# Mutational analysis of a minibinder for an Acinetobacter spore coat protein U/FanG domain-containing protein

Target sequence: MFKSMKLKTLCLSGCVFLNTQFVYAGSGSVSLKSEITLEPACLINQKNALQGEHIPQLGLLDFGEQGSAFTHASAILSNEFNNAISILCPEGSHVKVVFNAGLNATQVPPQFAAEYQRAMANGAGEYIAYQIYENNKAGKVLTPEASLDFLGGDEYVFRIYAEAVNLQSLSKGEYSDQITISVNF

Starting binder sequence: SRTFEIEQEFNYSFDENGKLKLVPVGLSISDEDTMTLLERRGVEAHLAEMYEVAEAEAERLGRQ

The predicted pose of the binder on its target:
């Protein structure tokens, strides 16, 4: 271990050079003072949702493989959050949650258009009517005009149940749609 | 929007290998008694950022 001190001294006949380099780590305290301004937002499955923002990817409703002449199928939303949608909004807010009409709302097969507001499409002019519900078939029908209404502050958790219906002989292929959620608070 | 004033004290020292040891002590947050859960999550994320700043300042002060 080498310690050196450099000292320049002016003297009458000579200089004594004491070289000291002293490097050491000390201890103490640090105090930080800061301000943060938080804009109001909700959390939807732990992702920030600003007022009126559309959230497109909360999971998959997969009705599975069906015969071309199927009449009824059901599904639940599948995701990595226990197959649920969790919404946490600021305390004191009146939360209104809306699911949009999807991509094919004007194309619901006429036989089902009185009750069903959404359709899946094959991209070739064929459509399958479907409907989504809060939690189960006895739950609220989540039409584009409907909303889930609740008070913020506590986590609101629900699942999506869905039914697809058909009376036609359909072409082979994939039928799909896309729905987004929006939150007003 | 809501603004919180945060003060966090840290004690620092350096171990035998010269590695910084930073210990958070003392925390003051304005209006904490009325803070919601959502607001608390935002404040906690900011505190994590303050920790990084405190590390840099402790390095500067302790290695003069």
């Amino acid at each position: 271990m080498f310690k050196s001190m450099k000292l320049k001294t002016l003297c009458l006949s000579g200089c004594v050079f004491l070289n000291t380099q002293f490097v050491y780590a000390g201890s103490g305290s640090v105090s930080l003072k800061s301000e943060i301004t938080l804009e109001p937002a909700c959390l939807i499955n732990q992702k920030n949702a600003l007022q009126g923002e559309h959230i497109p990817q909360l999971g998959l409703l997969d009705f599975g493989e069906q015969g071309s002449a199927f009449t009824h199928a059901s599904a639940i939303l599948s995701n990595e959050f226990n197959n649920a949608i969790s919404i946490l909004c600021p305390e004191g807010s009146h939360v209104k949650v809306v699911f949009n009409a999807g991509l094919n709302a004007t194309q619901v097969p006429p036989q089902f258009a009185a009750e069903y507001q959404r359709a899946m499409a094959n991209g070739a002019g064929e459509y399958i009517a479907y409907q989504i519900y809060e939690n189960n078939k006895a739950g609220k029908v989540l039409t584009p005009e409907a909303s889930l209404d609740f008070l913020g502050g506590d986590e609101y958790v629900f699942r999506i149940y869905a039914e697809a219906v058909n009376l036609q002989s359909l072409s082979k292929g994939e039928y799909s749609d896309q729905i987004t959620i929006s939150v007003n608070f | 929007s809501r603004t919180f004033e945060i003060e966090q004290e840290f004690n620092y020292s350096f171990d035998e290998n010269g590695k910084l040891k930073l210990v958070p002590v003392g925390l003051s947050i304005s209006d904490e008694d009325t803070m919601t859960l959502l607001e608390r999550r935002g404040v906690e994320a900011h505190l994590a950022e303050m920790y990084e700043v405190a590390e840099a300042e402790a390095e500067r002060l302790g290695r003069q």

All structures and binding outcomes described here are computed, not measured.

## Phe4→Leu, Phe14→Met, Glu39→Pro

On the binder's strand, Phe4 pairs with the backbone of target Ile36 and contacts target Leu38, while Phe14 meets target Gly26. Glu39, on the binder's helix, also touches target Leu38. Predicted binding is much weaker than for the starting design, and the mutant cannot be docked reliably. Proline may disrupt the helix, though the mutations are not separable.

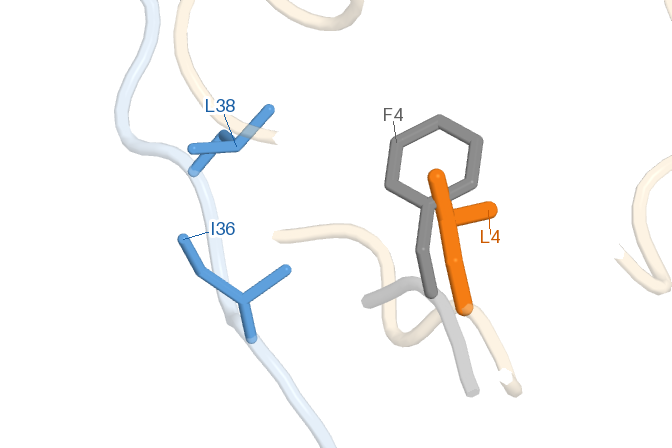
Phe4→Leu overlaid on the earlier pose near target Ile36 and Leu38, with the old side chain gray, the new orange and target residues blue. Throughout, dashed lines are the polar contacts of just the one model drawn; the description keeps to bonds found in a majority of the models.

## Ser13→Thr, Leu38→Trp, Gly42→Asn

Binder Leu38 rests against target Leu43, Cys89 and Pro90; Ser13 and Gly42 only graze the target. The predicted effect is strongly positive, and this mutant becomes the current lead. Trp38 extends its reach to target residues 38–41 and Leu88, hydrogen-bonding to the Ala41 backbone, and Asn42 contacts target Leu38 and Leu43. Binder Glu7 gains a salt bridge to target Lys33. The large indole probably fills this mostly nonpolar patch better.

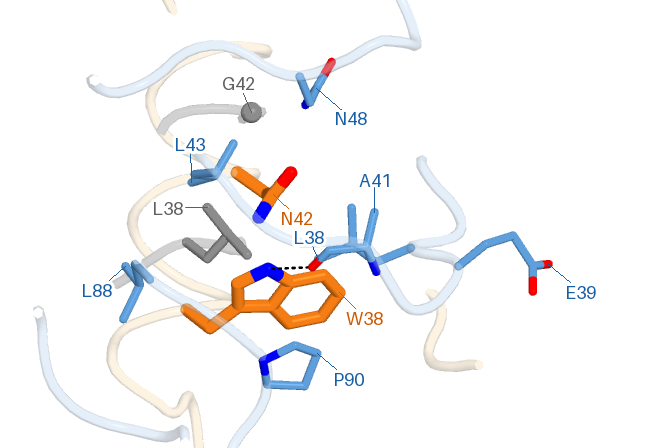
Leu38→Trp and Gly42→Asn among target Leu38, Ala41, Leu43, Leu88 and Pro90.

## Gln8→Asp, His46→Val, Gly62→Tyr

Binder Gln8 pairs with the backbone of target Leu32, His46 hydrogen-bonds to target Ser34 and touches Ile36, and Gly62 makes little contact. Predicted binding falls sharply. Asp8 keeps the pairing and Tyr62 adds little, but Val46 loses the hydrogen bond. That loss and aspartate's poor strand propensity may both contribute.

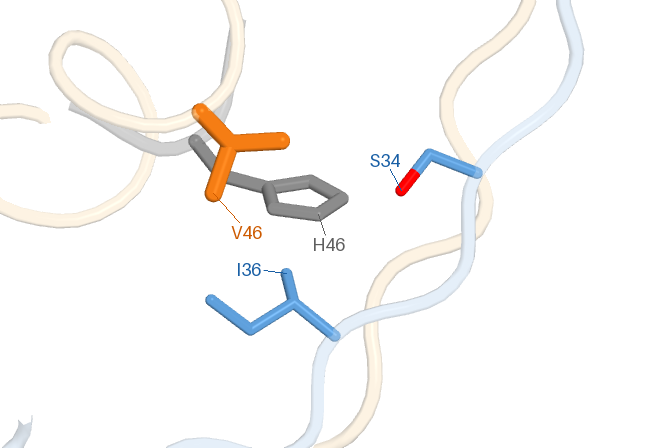
His46→Val beside target Ser34 and Ile36.

## Arg2→Lys, Glu7→Met

Binder Arg2 pairs with the backbone of target Leu38, and Glu7 forms the salt bridge to target Lys33. This mutant has weaker predicted binding. Lys2 preserves the pairing, while Met7 touches Lys33 without complementing its charge. The helix also loses contacts with target Leu32 and Ser34, and either loss could matter.

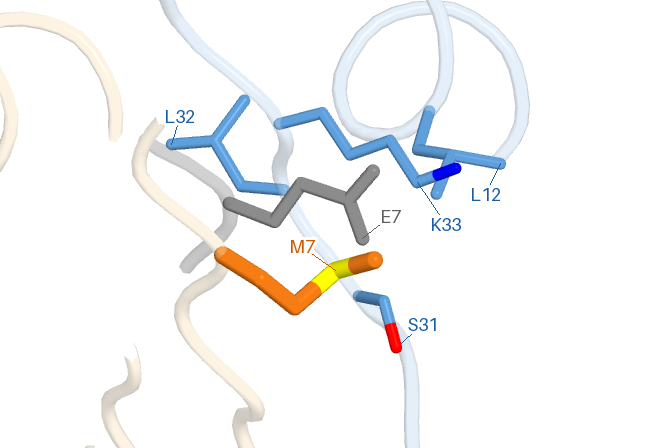
Glu7→Met near target Ser31, Leu32 and Lys33, with the old binder overlaid on the new pose.

## Arg2→Lys, Ala45→Leu

Binder Arg2 bonds to target Leu38 through its backbone, and helical Ala45 has no consistent contact. Predicted binding is improved, so both mutations enter the current lead. Lys2 pairs as before, and Leu45 reaches target Leu43, a plausible hydrophobic gain. Binder Glu7 no longer forms its salt bridge.

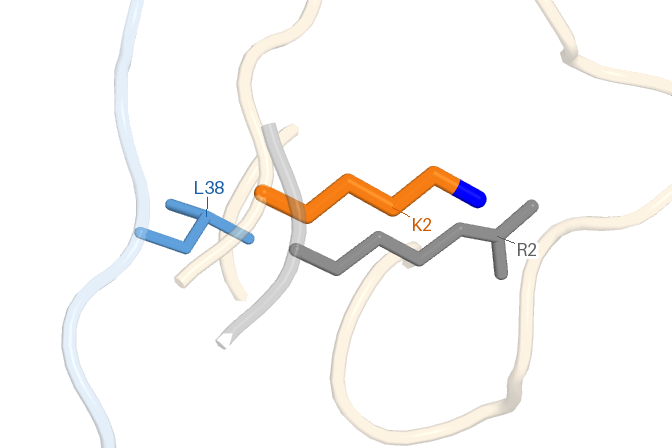
Arg2→Lys beside target Leu38.

## Glu39→Tyr, Glu57→Asp, Leu61→Tyr

Along the binder's helix, Glu39 contacts target Leu38, Glu57 contacts target Val30, and Leu61 brushes that same valine. The predicted effect is negative. Tyr39 gains no partners, Asp57 hardly reaches Val30, and Tyr61 has no lasting contact. Poorer coverage of Val30 is a likely cause.

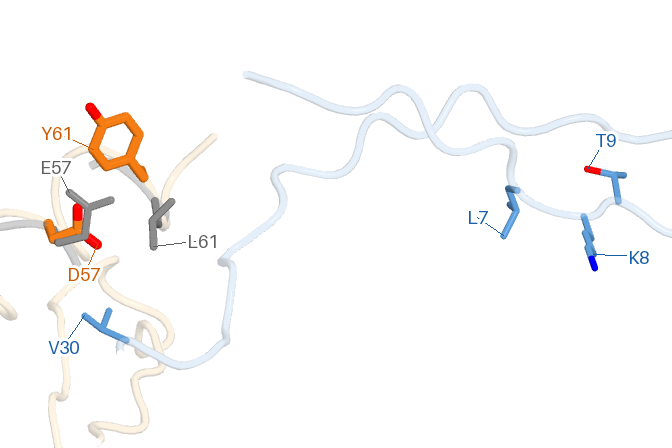
Glu57→Asp and Leu61→Tyr near target Leu7, Lys8, Thr9 and Val30.

## Ser1→Asn, Leu45→Glu, Glu57→Pro

Binder Ser1 lies against target Glu39, Leu45 against target Leu43, and Glu57 against target Val30. Predicted binding is greatly reduced. Asn1 spreads across target residues 37–39, but Glu45 and Pro57 both lose their partners. A charge probably suits the Leu43 surface poorly, and proline may distort the helix.

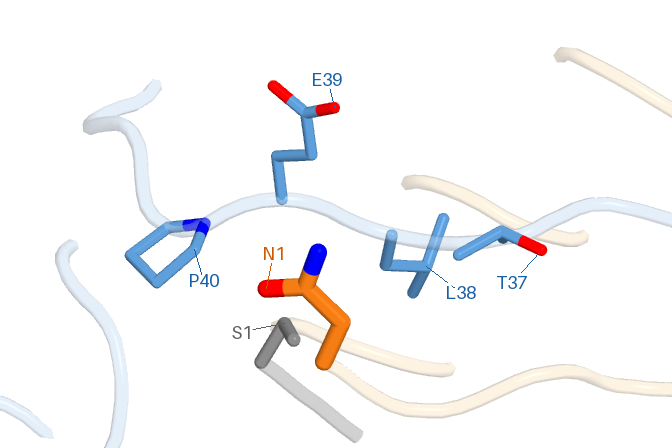
Ser1→Asn beside target Thr37, Leu38, Glu39 and Pro40.

## Lys2→Ile, Tyr12→His, Arg41→Lys

Binder Lys2 pairs with target Leu38, and Tyr12 covers target residues 27–30 while pairing with Gly28. In the current lead, Arg41 touches target Leu88 and forms a salt bridge with Glu155. Binding is predicted to be weaker. Ile2 adds contact with target Leu38, but His12 covers only Gly28 and Val30, and Lys41 lacks the salt bridge. These losses presumably outweigh the gain.

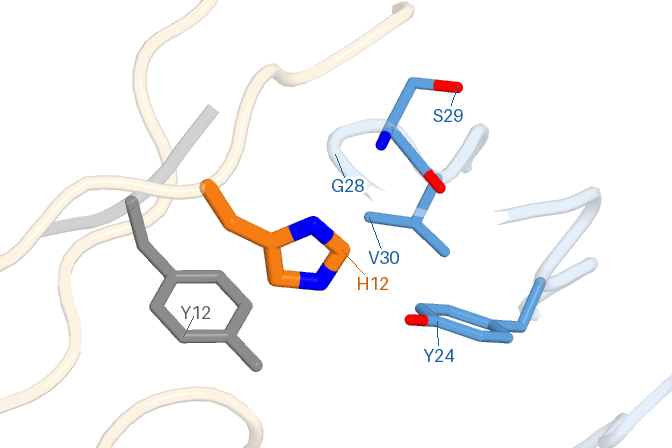
Tyr12→His near target Tyr24 and Gly28–Val30, with the old binder overlaid on the new pose.

## Glu7→Met, Met50→Thr, Glu59→Trp

Binder Glu7 touches target Lys33, Met50 contacts target Leu32 and Ser34, and Glu59 has no regular partner. Predicted binding is stronger, making this mutant the current lead. Met7 stays against Lys33, Thr50 makes only faint contact, and Trp59 does not engage the target. The contacts do not explain the gain, although this time Glu7 has no salt bridge to lose.

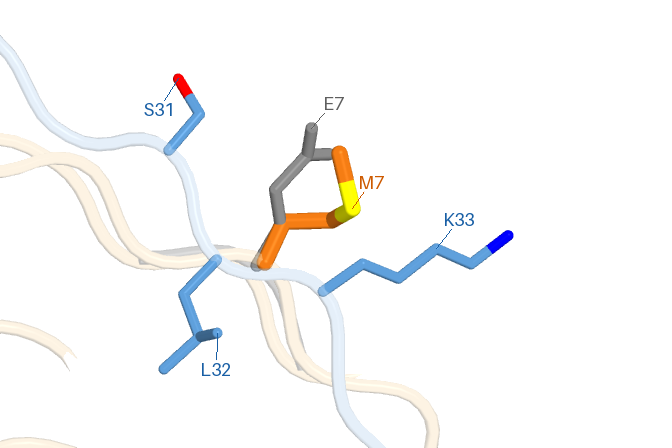
Glu7→Met beside target Ser31, Leu32 and Lys33.

## Lys2→Ala, Tyr12→Leu, Leu37→Phe

Binder Lys2 pairs with target Leu38, Tyr12 spans target residues 27–30, and helical Leu37 meets target Leu88. The predicted effect is strongly negative. Ala2 and Phe37 keep their partners, but Leu12 loses target Ser27 and Ser29. The binder shifts, and its helix leaves target Val30 and Leu32. Leucine may cover this flat stretch less well than tyrosine.

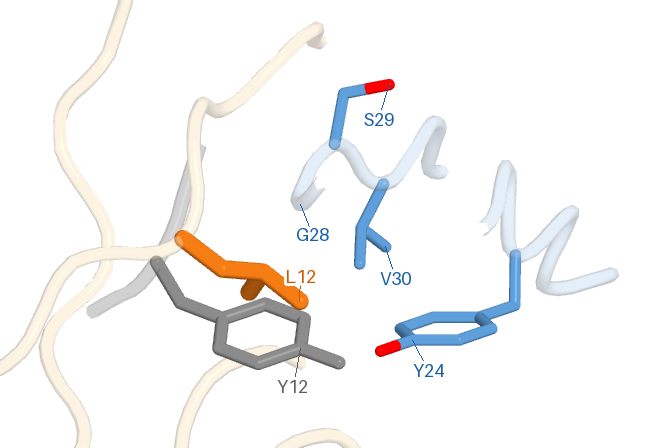
Tyr12→Leu near target Tyr24 and Gly28–Val30, with the old binder overlaid on the new pose.

## Ser1→Thr, Gln8→His, Ala58→Val

Binder Gln8 pairs with target Leu32, while Ser1 skims target residues 37–39 and Ala58 skims target Val30. Predicted binding is far weaker. His8 keeps the pairing, Thr1 contacts target Glu39, and Val58 meets Val30, which binder Tyr12 no longer touches. Crowding there is possible, but these small changes hardly account for so large a drop.

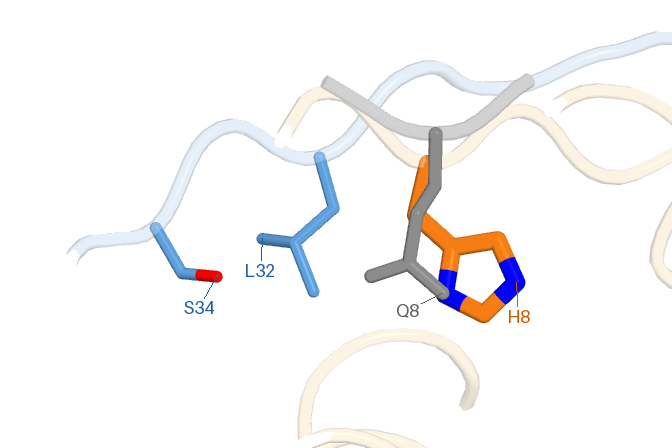
Gln8→His beside target Leu32 and Ser34.

## Leu37→Ala, Trp38→Leu

Binder Leu37 contacts target Leu88, and Trp38 covers target residues 38–41 and 88–90. Predicted binding is reduced. Ala37 scarcely reaches Leu88. The binder's Leu38 touches target Leu43 and residues 88–90 but gives up residues 38–41, including the Ala41 hydrogen bond. This patch appears to reward a broad side chain.

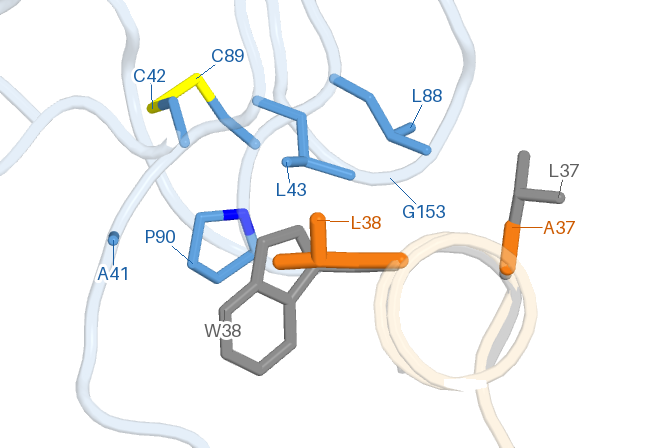
Trp38→Leu and Leu37→Ala near target Ala41, Leu43 and Leu88–Pro90.

## Thr13→Leu, His46→Lys, Glu57→Ala

Binder Thr13 touches target Ser27, His46 hydrogen-bonds to target Ser34, and Glu57 lies against target Val30. The mutations have a negative predicted effect. Leu13 retains its contact, Lys46 touches target Ile36 without bonding to Ser34, and Ala57 largely withdraws from Val30. Both helix changes are plausible causes.

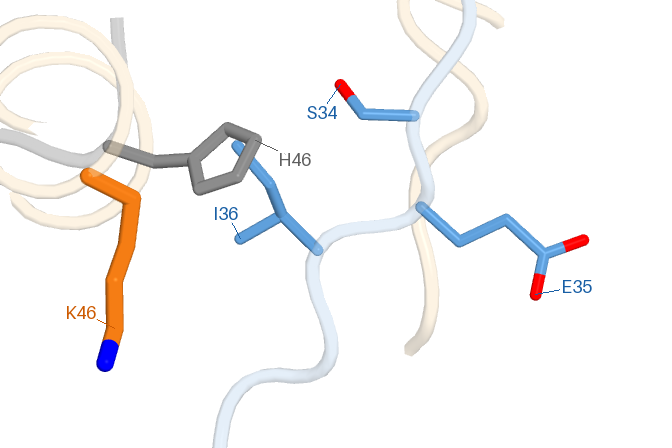
His46→Lys beside target Ser34, Glu35 and Ile36.

## Asn11→Leu, His46→Phe

Binder Asn11 lightly brushes target Gly28 and Ser29, while His46 engages target Ser34 and Ile36. Predicted binding drops steeply, and no dependable binding mode emerges. Phenylalanine retains a ring but cannot hydrogen-bond to Ser34, consistent with the other mutations at position 46. Leu11 may also contribute.

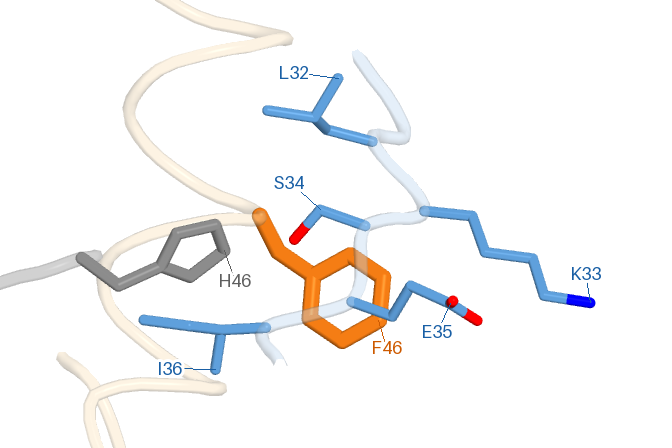
His46→Phe overlaid on the earlier pose near target Leu32–Ile36.

## Tyr12→Arg, Phe14→Val, Leu45→Ile

Binder Tyr12 covers target residues 27–30, Phe14 touches target Ala25 and pairs with Gly26, and Leu45 contacts target Leu43. Predicted binding is weaker than for the current lead. Arg12 keeps only its backbone bond, and Val14 disengages. Ile45 adds target Gln46, but the helix loses contacts with target Val30, Leu32 and Ser34. The two rings probably help anchor this end of the strand.

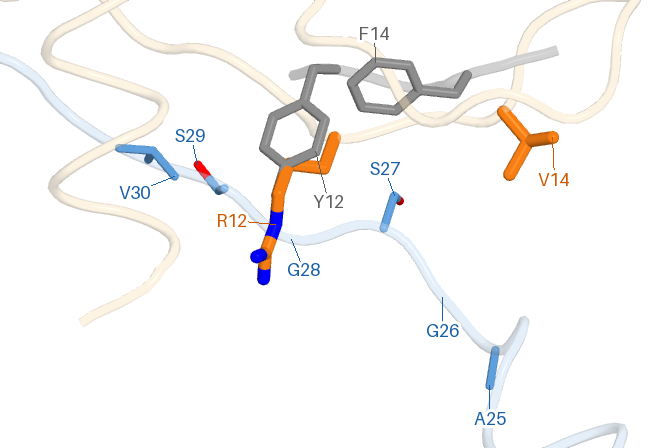
Tyr12→Arg and Phe14→Val along target Ala25–Val30.

## Phe4→Val, Phe10→Asn, Tyr12→His

These binder aromatics pair with the backbones of target Ile36, Val30 and Gly28, respectively. The predicted effect is heavily negative. The binder moves, and none of the new residues holds a consistent contact. Removing so much nonpolar bulk probably destabilizes the strand's placement.

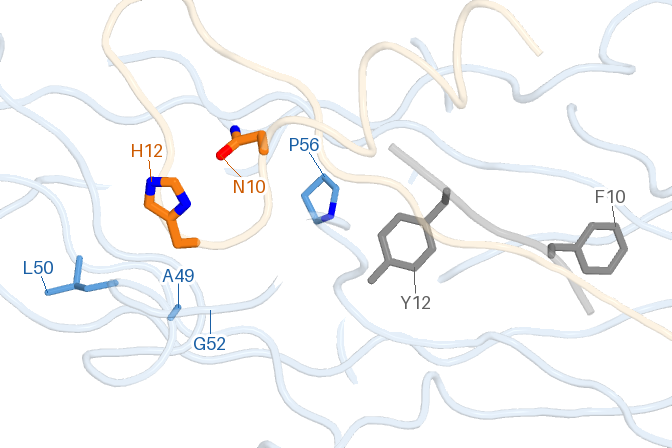
Tyr12→His and Phe10→Asn with target Ala49, Leu50, Gly52 and Pro56, the old binder overlaid on the new pose.

## Glu5→Gln, Leu37→Glu, Gln64→Val

Binder Glu5 sits near the like-charged target Glu35, Leu37 contacts target Leu88, and terminal Gln64 grazes target Tyr24. Predicted binding is greatly reduced. Gln5 hydrogen-bonds to Glu35 and Val64 engages target residues 23–25, but Glu37 places a negative charge beside target Asp154 and Glu155. That repulsion likely outweighs the new contacts.

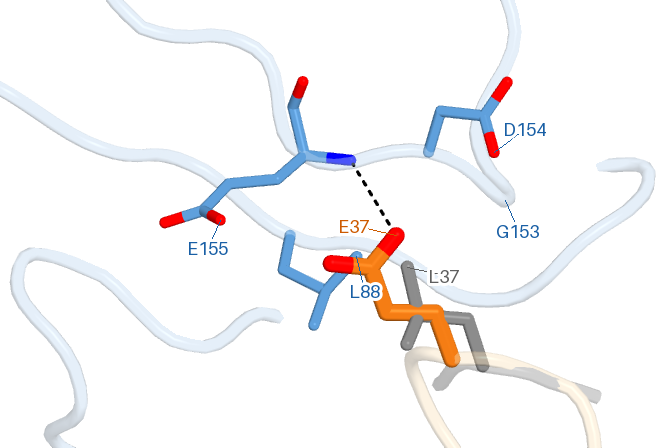
Leu37→Glu near target Leu88, Gly153, Asp154 and Glu155.

## The resulting design and the target's preferences

The best design carries Arg2→Lys, Glu7→Met, Ser13→Thr, Leu38→Trp, Gly42→Asn, Ala45→Leu, Met50→Thr and Glu59→Trp. Its interface is modelled with confidence, and its predicted binding is much stronger than at the start.

Final binder sequence: SKTFEIMQEFNYTFDENGKLKLVPVGLSISDEDTMTLWERRNVELHLAETYEVAEAEAWRLGRQ

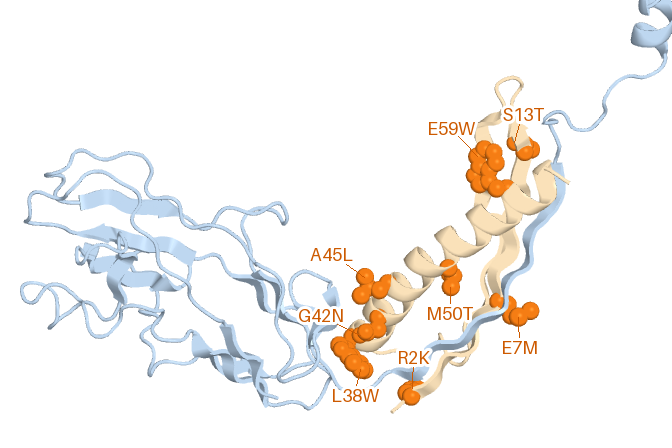
The final complex, with the target pale blue, the binder pale orange and side chains that differ from the start as orange spheres.

Because every mutant combines mutations, preferences at single positions are inferences. The predictions favor a binder strand whose even-numbered residues from 2 to 14 pair with target residues 38 to 26. They favor keeping aromatics at binder positions 4, 10, 12 and 14, especially Tyr12, and retaining Gln8.

On the binder's helix, they favor tryptophan at 38 across target residues 38–41 and 88–90, leucine at 37 against target Leu88, and asparagine at 42 and leucine at 45 against target Leu43. Histidine is preferred at 46 for its hydrogen bond to target Ser34, and position 57 appears to need glutamate's length to reach target Val30.

The predictions disfavor proline in the helix, smaller replacements for the anchoring rings, and acidic side chains facing target Leu43 or the Asp154–Glu155 pair.